Designing an antibody against the Veg protein

An aspartate on a strand of the Veg protein from Eubacteriales meets both chains of the starting antibody, one through its charge and the other through its backbone. All structures and binding outcomes here are computed, and none has been checked by experiment.

Target: MEKVKTIASIKNDIQRHVGEKVTLKANGGRKKILVNDGIIDSVYPSIFVIRLKNDTQRTVTYSYSDVLTKTVQLVFPARI

Starting antibody: VH: QVQLVESGPGRVKPSQTLSLTCTVSGDSGSIDDYYWNWIRQPAGKELEWIGRIYDGEFPRYNPSLKSRVTISVDRSKNEFSLTLNSVTAADTAVYFCGRTVRPTRLAYWGQGTLVTVSS VL: AIQMTQSPSTLSASVGDRVTITCRASQDVNSLLAWYQQKPGKAPKLLIYDADTLQSGVPTRFSGSGSGTEFTLTISSLQPDDFASYYCQQSNGGTTFGRGTKVEIK

Backbone model:
């Protein structure tokens, strides 16, 4: 059976990457996928904040549920 | 080993702009993939984080100083800098630069440089 | 901005004492907290990062604990080299230092 992702496992994964680069992919509507680069800025019990690359005064906030439901997908750069 | 050295004027007059440079040497490290920090400490007082820039692209500033501070990178010289506008005597402090990969692990500090704001 | 309340501000102790220093954050900082030692005229030295991870080369008598909003630095048996000032630092988002704790000889 496939491994089941949980809110706790998603939270732990995101928290390990605080301060690191991330690519976020979110549904932009009408079959568009919006792709943005940023940094995991801060983490909280239910939500996390990404600071965007091209406008560092802008942040976006997602819940860990948003990741679970794939409302947003996070891609971290490979670590060597 | 990486070495960080602060440089700039030791004295700045009130209302003028304080400018400091941190020169990075030793390690083959580039400016990219690191957090470059400025921190200050008035004599006998606590450490105050001024701000940082990650990867030359992602500045973040202490809210209490944000209106007066700029941190920038010069990749060609392997340097990063601090500009603090409209200084007063309250800006007299030892200024440190620092490097880290993660914000909570500031293991590399310069020796510090004293800047006095006086007439 | 996240405020850090560090206590005590000054602590008198003898060599061999167990020393405990506390930092409390105004908001959840997860485990994004570091501890530094600073001696007069010197740059701070990193002791602990990510709340409980010992920096390489730091004696094992230093330890950190906590998460969320309350954190503790412990020196299990104070040595003469440990009389110094200690600072906590959070980095959940921006960065904030505590106001410091001066550990003095009794």
């Amino acid at each position: 059976m496939e491994k089941v992702k949980t809110i706790a496992s998603i939270k732990n994964d995101i928290q390990r990457h605080v301060g690191e680069k991330v690519t976020l992919k979110a549904n932009g509507g009408r079959k568009k996928i919006l792709v943005n680069d940023g940094i995991i800025d801060s983490v909280y019990p239910s939500i996390f904040v990404i600071r965007l690359k091209n406008d560092t005064q802008r942040t976006v906030t997602y819940s860990y549920s948003d990741v679970l439901t794939k409302t947003v997908q996070l891609v971290f750069p490979a670590r060597i | 080993q990486v070495q960080l050295v602060e440089s700039g004027p030791g004295r700045v007059k009130p209302s003028q702009t304080l400018s400091l440079t941190c020169t990075v040497s030793g390690d083959s490290g580039s400016i990219d993939d690191y957090y470059w920090n400025w921190i200050r400490q008035p004599a006998g007082k606590e450490l105050e984080w001024i701000g940082r820039i990650y990867d030359g692209e992602f500045p973040r500033y202490n809210p209490s100083l944000k209106s007066r501070v700029t941190i920038s990178v010069d990749r060609s010289k392997n340097e990063f800098s601090l500009t603090l506008n409209s200084v007063t005597a309250a800006d007299t402090a030892v200024y440190f630069c620092g490097r880290t990969v993660r914000p909570t692990r500031l293991a590399y500090w310069g020796q510090g440089t004293l800047v006095t704001v006086s007439s | 901005a996240i405020q850090m309340t560090q206590s005590p501000s000054t602590l008198s102790a003898s060599v061999g004492d167990r020393v405990t220093i506390t930092c409390r954050a105004s908001q959840d900082v997860n485990s994004l907290l570091a501890w530094y030692q600073q001696k007069p005229g010197k740059a701070p030295k990193l002791l602990i990062y990510d709340a409980d991870t010992l920096q390489s080369g730091v004696p094992t008598r230093f330890s950190g604990s906590g998460s969320g909003t309350e954190f503790t630095l412990t020196i299990s048996s104070l040595q003469p080299d440990d009389f110094a000032s200690y600072y906590c630092q959070q980095s959940n988002g921006g960065t904030t230092f505590g106001r410091g704790t001066k550990v003095e000889i009794k």

HC and LC mark the antibody's heavy and light chains, each numbered sequentially, and unmarked residues belong to the target. Each mutant is built on the running best and compared with it.

1. Problem: In CDR-L3, LC N92 lies against S42 and hydrogen-bonds to the V43 backbone, while LC G93 pairs backbones with D41. What does LC N92Q/G93K do?

Solution: Predicted binding is far weaker, with no reliable pose. Longer side chains may disrupt this close approach to the strand.

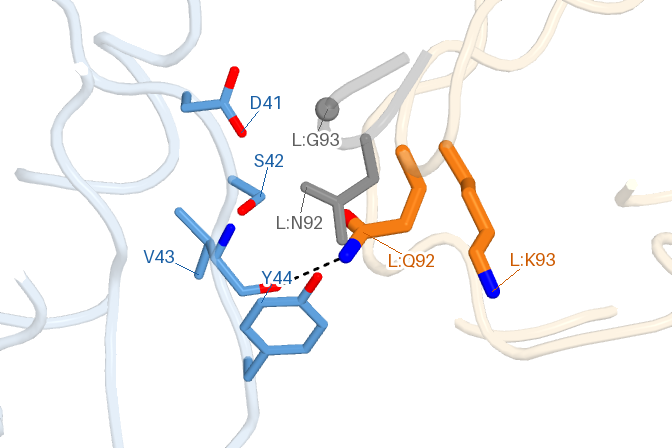
LC N92Q/G93K near D41, S42 and V43, with old side chains gray, new ones orange and target residues blue. In every panel, a dashed line is a polar contact in that particular model; the text goes by what most predictions agree on, which may be fewer bonds.

2. Problem: HC P59 in CDR-H2 rests on T56. How does HC P59T fare?

Solution: Predicted affinity increases, and this becomes the running best. The threonine only grazes R51, T56 and Q57, and HC E57 trades its K53 salt bridge for packing. These contacts hardly explain the gain, though removing proline may relax the loop.

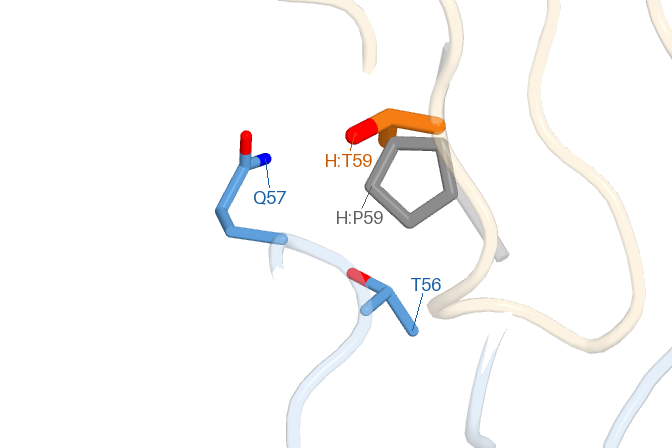
HC P59T near T56 and Q57.

3. Problem: HC R102 in CDR-H3 hydrogen-bonds to the R16 backbone, near the like-charged R79. LC N92 contacts S42 and V43. What follows from HC R102N with LC N92F?

Solution: The predicted loss is large, and no dependable pose emerges. Either change could cost a hydrogen bond.

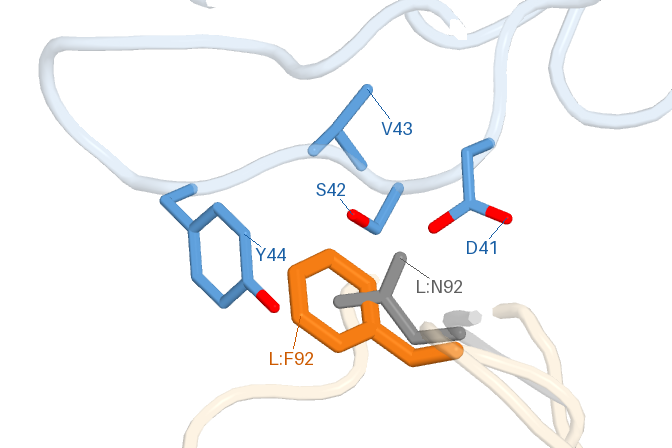
LC N92F near D41 through Y44, overlaid on the earlier pose.

4. Problem: HC Y35 in CDR-H1 covers G19 and hydrogen-bonds to its backbone. HC F58 in CDR-H2 touches G38, I39, R51, L52, K53 and T56. What about HC Y35F/F58L?

Solution: The pair is expected to hurt badly, leaving the pose uncertain. Leucine may be too small for that broad patch, but the hydroxyl is removed at the same time.

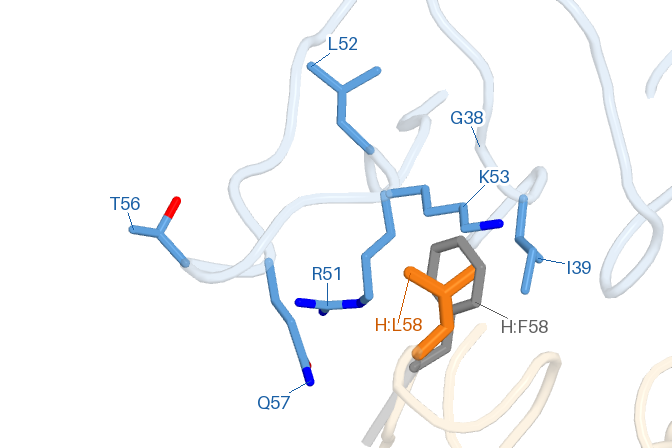
HC F58L near I39, R51 and K53.

5. Problem: HC P103 in CDR-H3 sits on G19, and LC L32 in CDR-L1 on V18. What happens with HC P103V and LC L32N?

Solution: Predicted affinity decreases sharply. The valine touches V18 and G19, and the asparagine still meets V18. Contacts survive, so the cost may lie in a looser loop or a polar amide against a nonpolar side chain.

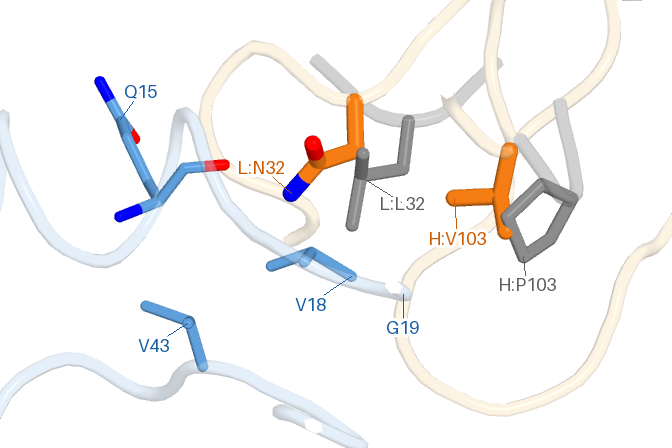
LC L32N and HC P103V near V18 and G19.

6. Problem: HC Y35 engages G19, and LC N92 holds the V43 backbone. How does HC Y35L with LC N92F compare?

Solution: Predicted binding is much weaker, and the pose shifts. The leucine scarcely reaches G19, while the phenylalanine lies on Q15 and V43 without the hydrogen bond. HC D55 loses its K21 salt bridge and HC E57 its packing on K53, suggesting that the disturbance spreads across the interface.

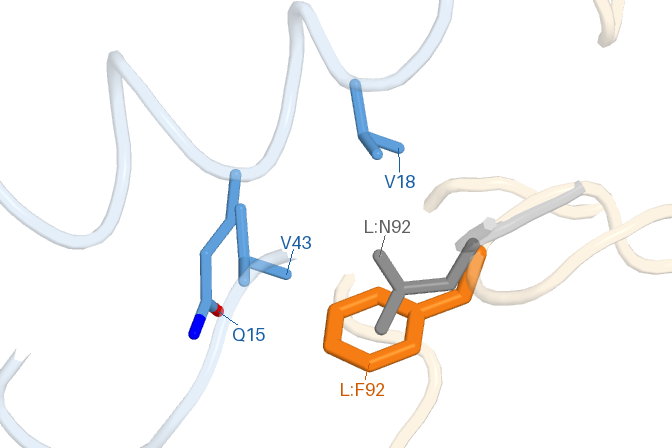
LC N92F near Q15, V18 and V43, with the old binder overlaid on the new pose.

7. Problem: HC F58 spans the patch around I39, and HC R102 reaches the R16 backbone. What does HC F58L/R102S do?

Solution: A large predicted loss results, with no settled pose. Both side chains shrink and may leave gaps, but their effects cannot be separated.

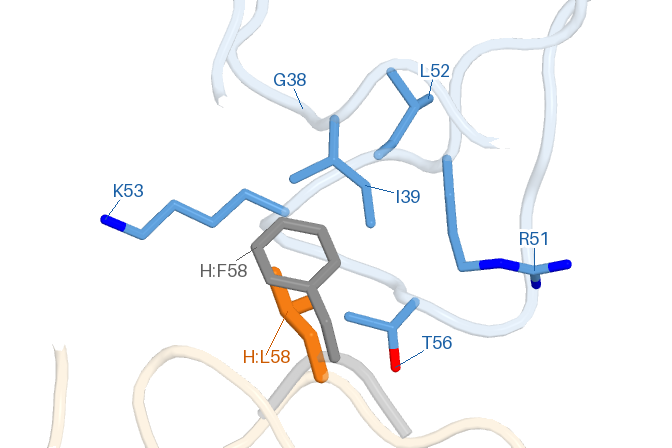
HC F58L near I39, R51 and K53, overlaid on the earlier pose.

8. Problem: In CDR-H2, HC Y54 lies on K21 and I39, and HC D55 forms salt bridges with K21 and K53. What comes of HC Y54E/D55W?

Solution: Predicted affinity decreases steeply. The glutamate touches I39 and pairs with R51. The tryptophan covers E20, K21 and I39 and hydrogen-bonds to the G19 backbone. These contacts apparently cannot replace an acid placed by the lysines with a ring beside it.

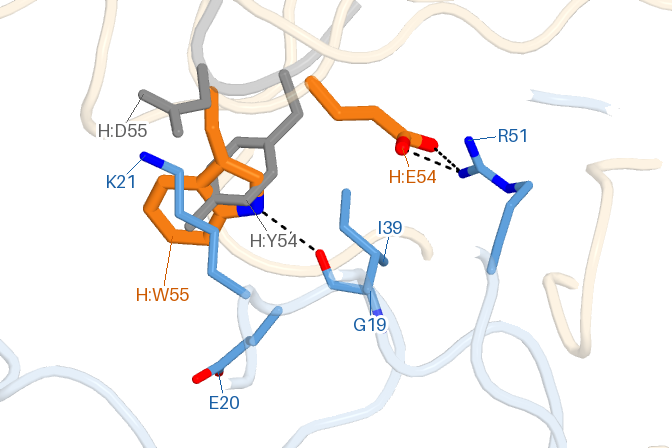
HC Y54E/D55W near G19, E20, K21, I39 and R51, with the old binder overlaid on the new pose.

9. Problem: HC Y35 contacts G19. HC R60 in CDR-H2 forms a salt bridge with D41 and leans on R51 despite their like charges. How does HC Y35L/R60K fare?

Solution: Predicted binding is weaker. The leucine only brushes G19, and LC N30 loses its hydrogen bond to Q15. Lysine keeps the salt bridge but stops packing against R51, which may favor arginine's flat head group.

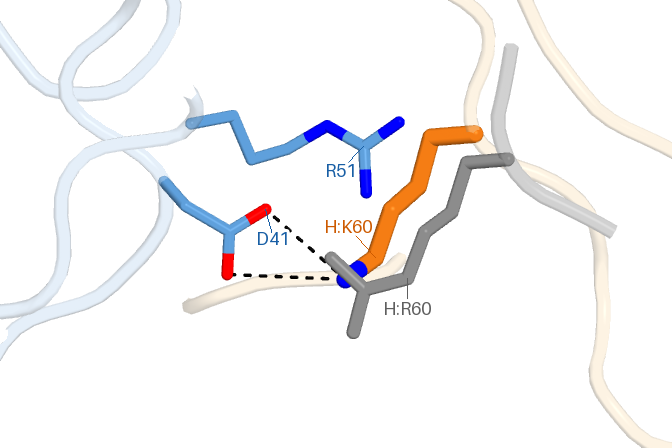
HC R60K near D41 and R51.

10. Problem: In CDR-L1, LC N30 touches Q15 and V43 and hydrogen-bonds to Q15, while LC S31 has no lasting contact. What does LC N30S/S31T do?

Solution: The pair is expected to help and joins the running best. Serine keeps only the hydrogen bond, threonine makes no consistent contact, and HC R102 gains a hydrogen bond to the V18 backbone. A smaller residue by Q15 may let the antibody settle better.

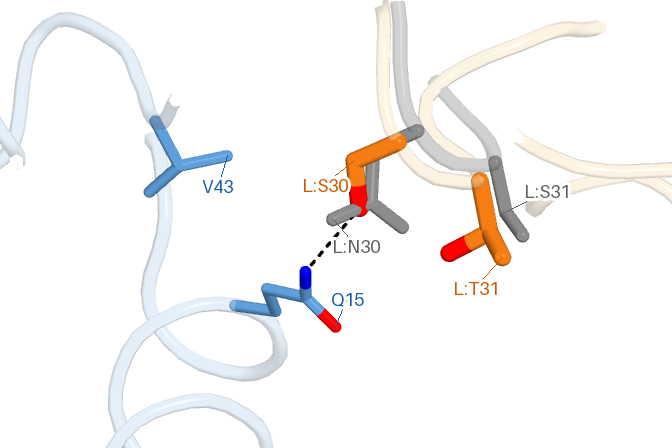
LC N30S/S31T near Q15 and V43.

11. Problem: HC Y54 rests on K21 and I39, and HC F58 on G38, I39, R51, L52 and K53. What about HC Y54N/F58I?

Solution: Predicted binding is far weaker. Asparagine retains only I39, and isoleucine only I39, R51 and K53. HC Y35 picks up I39, but HC R102 lets go of V18. The two rings probably cover this surface better than smaller side chains can.

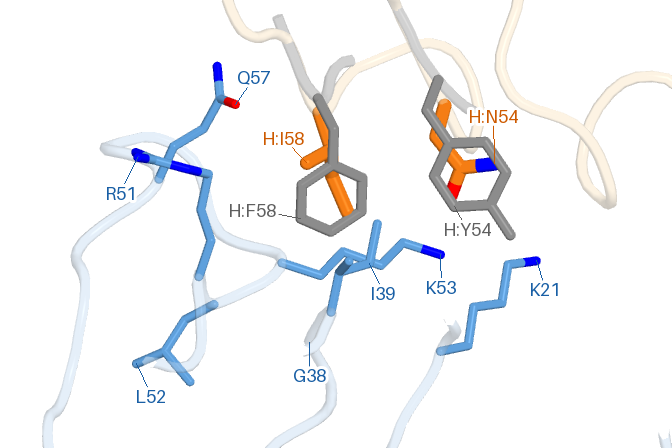
HC Y54N/F58I near K21, I39, R51 and K53.

12. Problem: HC Y35 packs against G19 and hydrogen-bonds to it, while HC T104 in CDR-H3 has no stable contact. What follows from HC Y35L/T104P?

Solution: This is a predicted gain, and both changes are kept. Leucine lies on G19 and E20, and proline on R16. HC Y54 adds E20, and HC R102 exchanges its V18 bond for packing on R16 and a hydrogen bond to H17. HC F58 leaves L52, and HC P103 leaves G19. Proline may stiffen the loop in a useful shape, though neither change is tested alone. The leucine's earlier predicted losses may therefore reflect its partners.

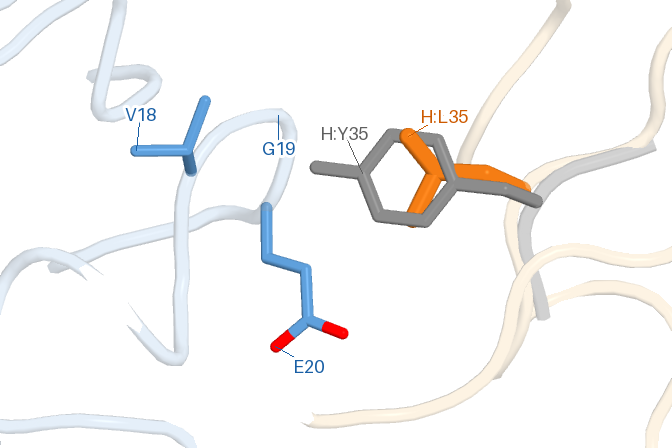
HC Y35L near V18, G19 and E20, with the old binder overlaid on the new pose.

13. Problem: HC R102 now lies along R16 and H17, hydrogen-bonds to H17 and forms a salt bridge with E20, still near R79. What does HC R102Y do?

Solution: Predicted affinity decreases. Tyrosine touches G19, E20 and R79 and hydrogen-bonds to the G19 backbone, and new contacts with K53 and V18 appear elsewhere. The lost E20 and H17 interactions seem to outweigh these and any relief from repulsion by R79.

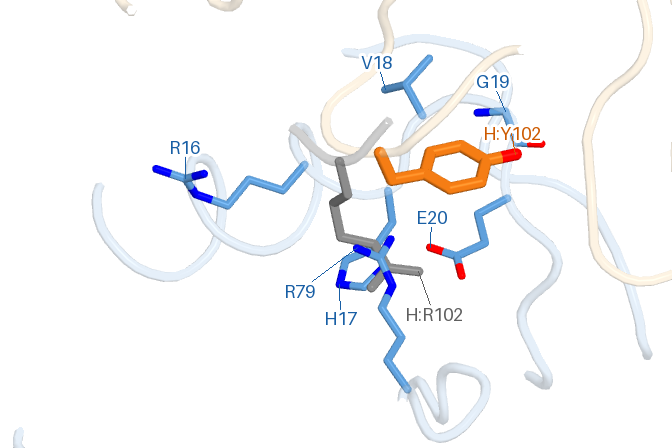
HC R102Y near R16, H17, G19, E20 and R79.

14. Problem: HC D33 in CDR-H1 just skims R79 and I80, and LC L32 now rests on Q15. How does HC D33G with LC L32D compare?

Solution: The pair is expected to hurt greatly, and no trustworthy pose remains. Glycine could loosen its loop, or burying aspartate where leucine sat could be costly.

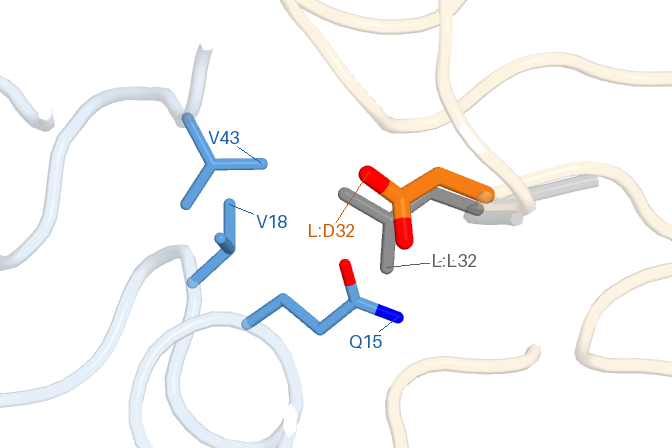
LC L32D near Q15, V18 and V43, overlaid on the earlier pose.

15. Problem: LC N92 still touches S42 and hydrogen-bonds to the V43 backbone. What does LC N92F do alone?

Solution: Predicted binding is much weaker, with the pose unresolved. Phenylalanine is bulky and cannot make that hydrogen bond, which may also explain mutants 3 and 6. Glutamine accompanied a large predicted loss in mutant 1, so length probably matters as well as polarity.

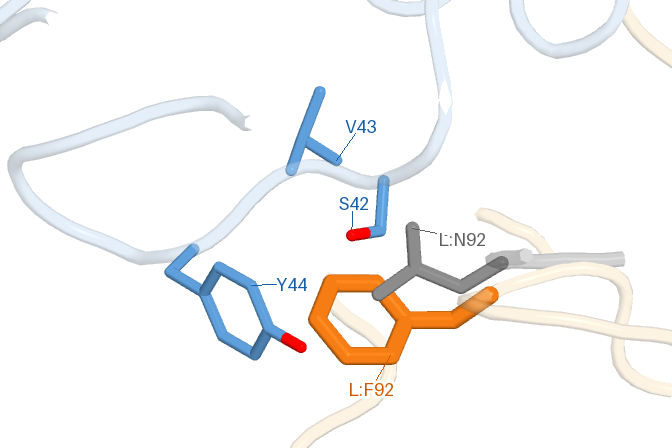
LC N92F near S42, V43 and Y44, overlaid on the earlier pose.

16. Problem: LC T31 now hydrogen-bonds to Q15. What happens with LC T31S?

Solution: Predicted affinity is about the same, and the running best stands. Serine makes the same bond, so the methyl group appears dispensable here.

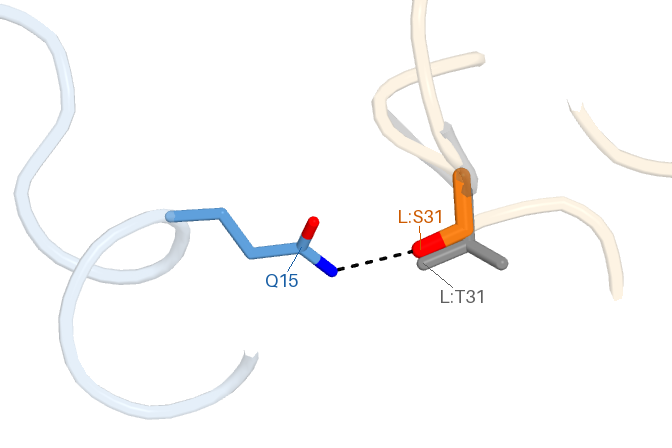
LC T31S near Q15.

The best design overall is mutant 12, carrying HC Y35L/P59T/T104P and LC N30S/S31T. Its interface is modelled with confidence, and its predicted binding is far stronger than the starting antibody's.

Final antibody: VH: QVQLVESGPGRVKPSQTLSLTCTVSGDSGSIDDYLWNWIRQPAGKELEWIGRIYDGEFTRYNPSLKSRVTISVDRSKNEFSLTLNSVTAADTAVYFCGRTVRPPRLAYWGQGTLVTVSS VL: AIQMTQSPSTLSASVGDRVTITCRASQDVSTLLAWYQQKPGKAPKLLIYDADTLQSGVPTRFSGSGSGTEFTLTISSLQPDDFASYYCQQSNGGTTFGRGTKVEIK

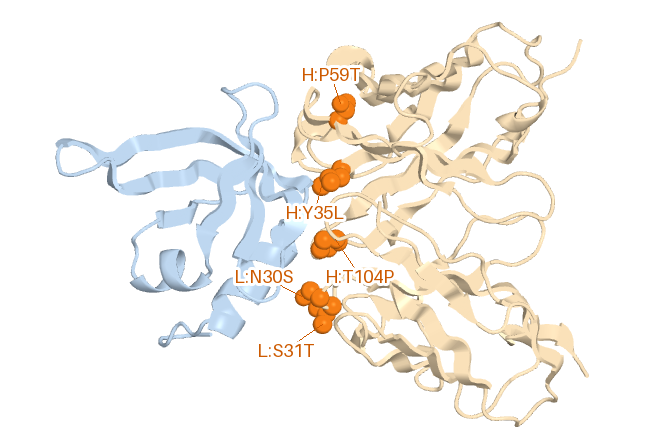
The final complex, with the target pale blue, the binder pale orange and side chains that differ from the start as orange spheres.

Against this target, the predictions favor a close fit to the strand from D41 to V43, with asparagine at LC 92, glycine at LC 93 and arginine at HC 60 to pair with D41. They favor aromatic rings at HC 54 and 58 over K21 and I39, and acids at HC 55 and 57 facing K21 and K53. Arginine at HC 102 serves H17 and E20, while prolines at HC 103 and 104 meet R16, alongside leucine at HC 35 on G19 and E20. Q15 suits small hydroxyl side chains at LC 30 and 31, with leucine at LC 32.

The clearest things to avoid, each tested alone, are phenylalanine at LC 92 and tyrosine at HC 102. The predictions also discourage shrinking the CDR-H2 rings or making LC 32 polar, though that evidence comes only from paired changes.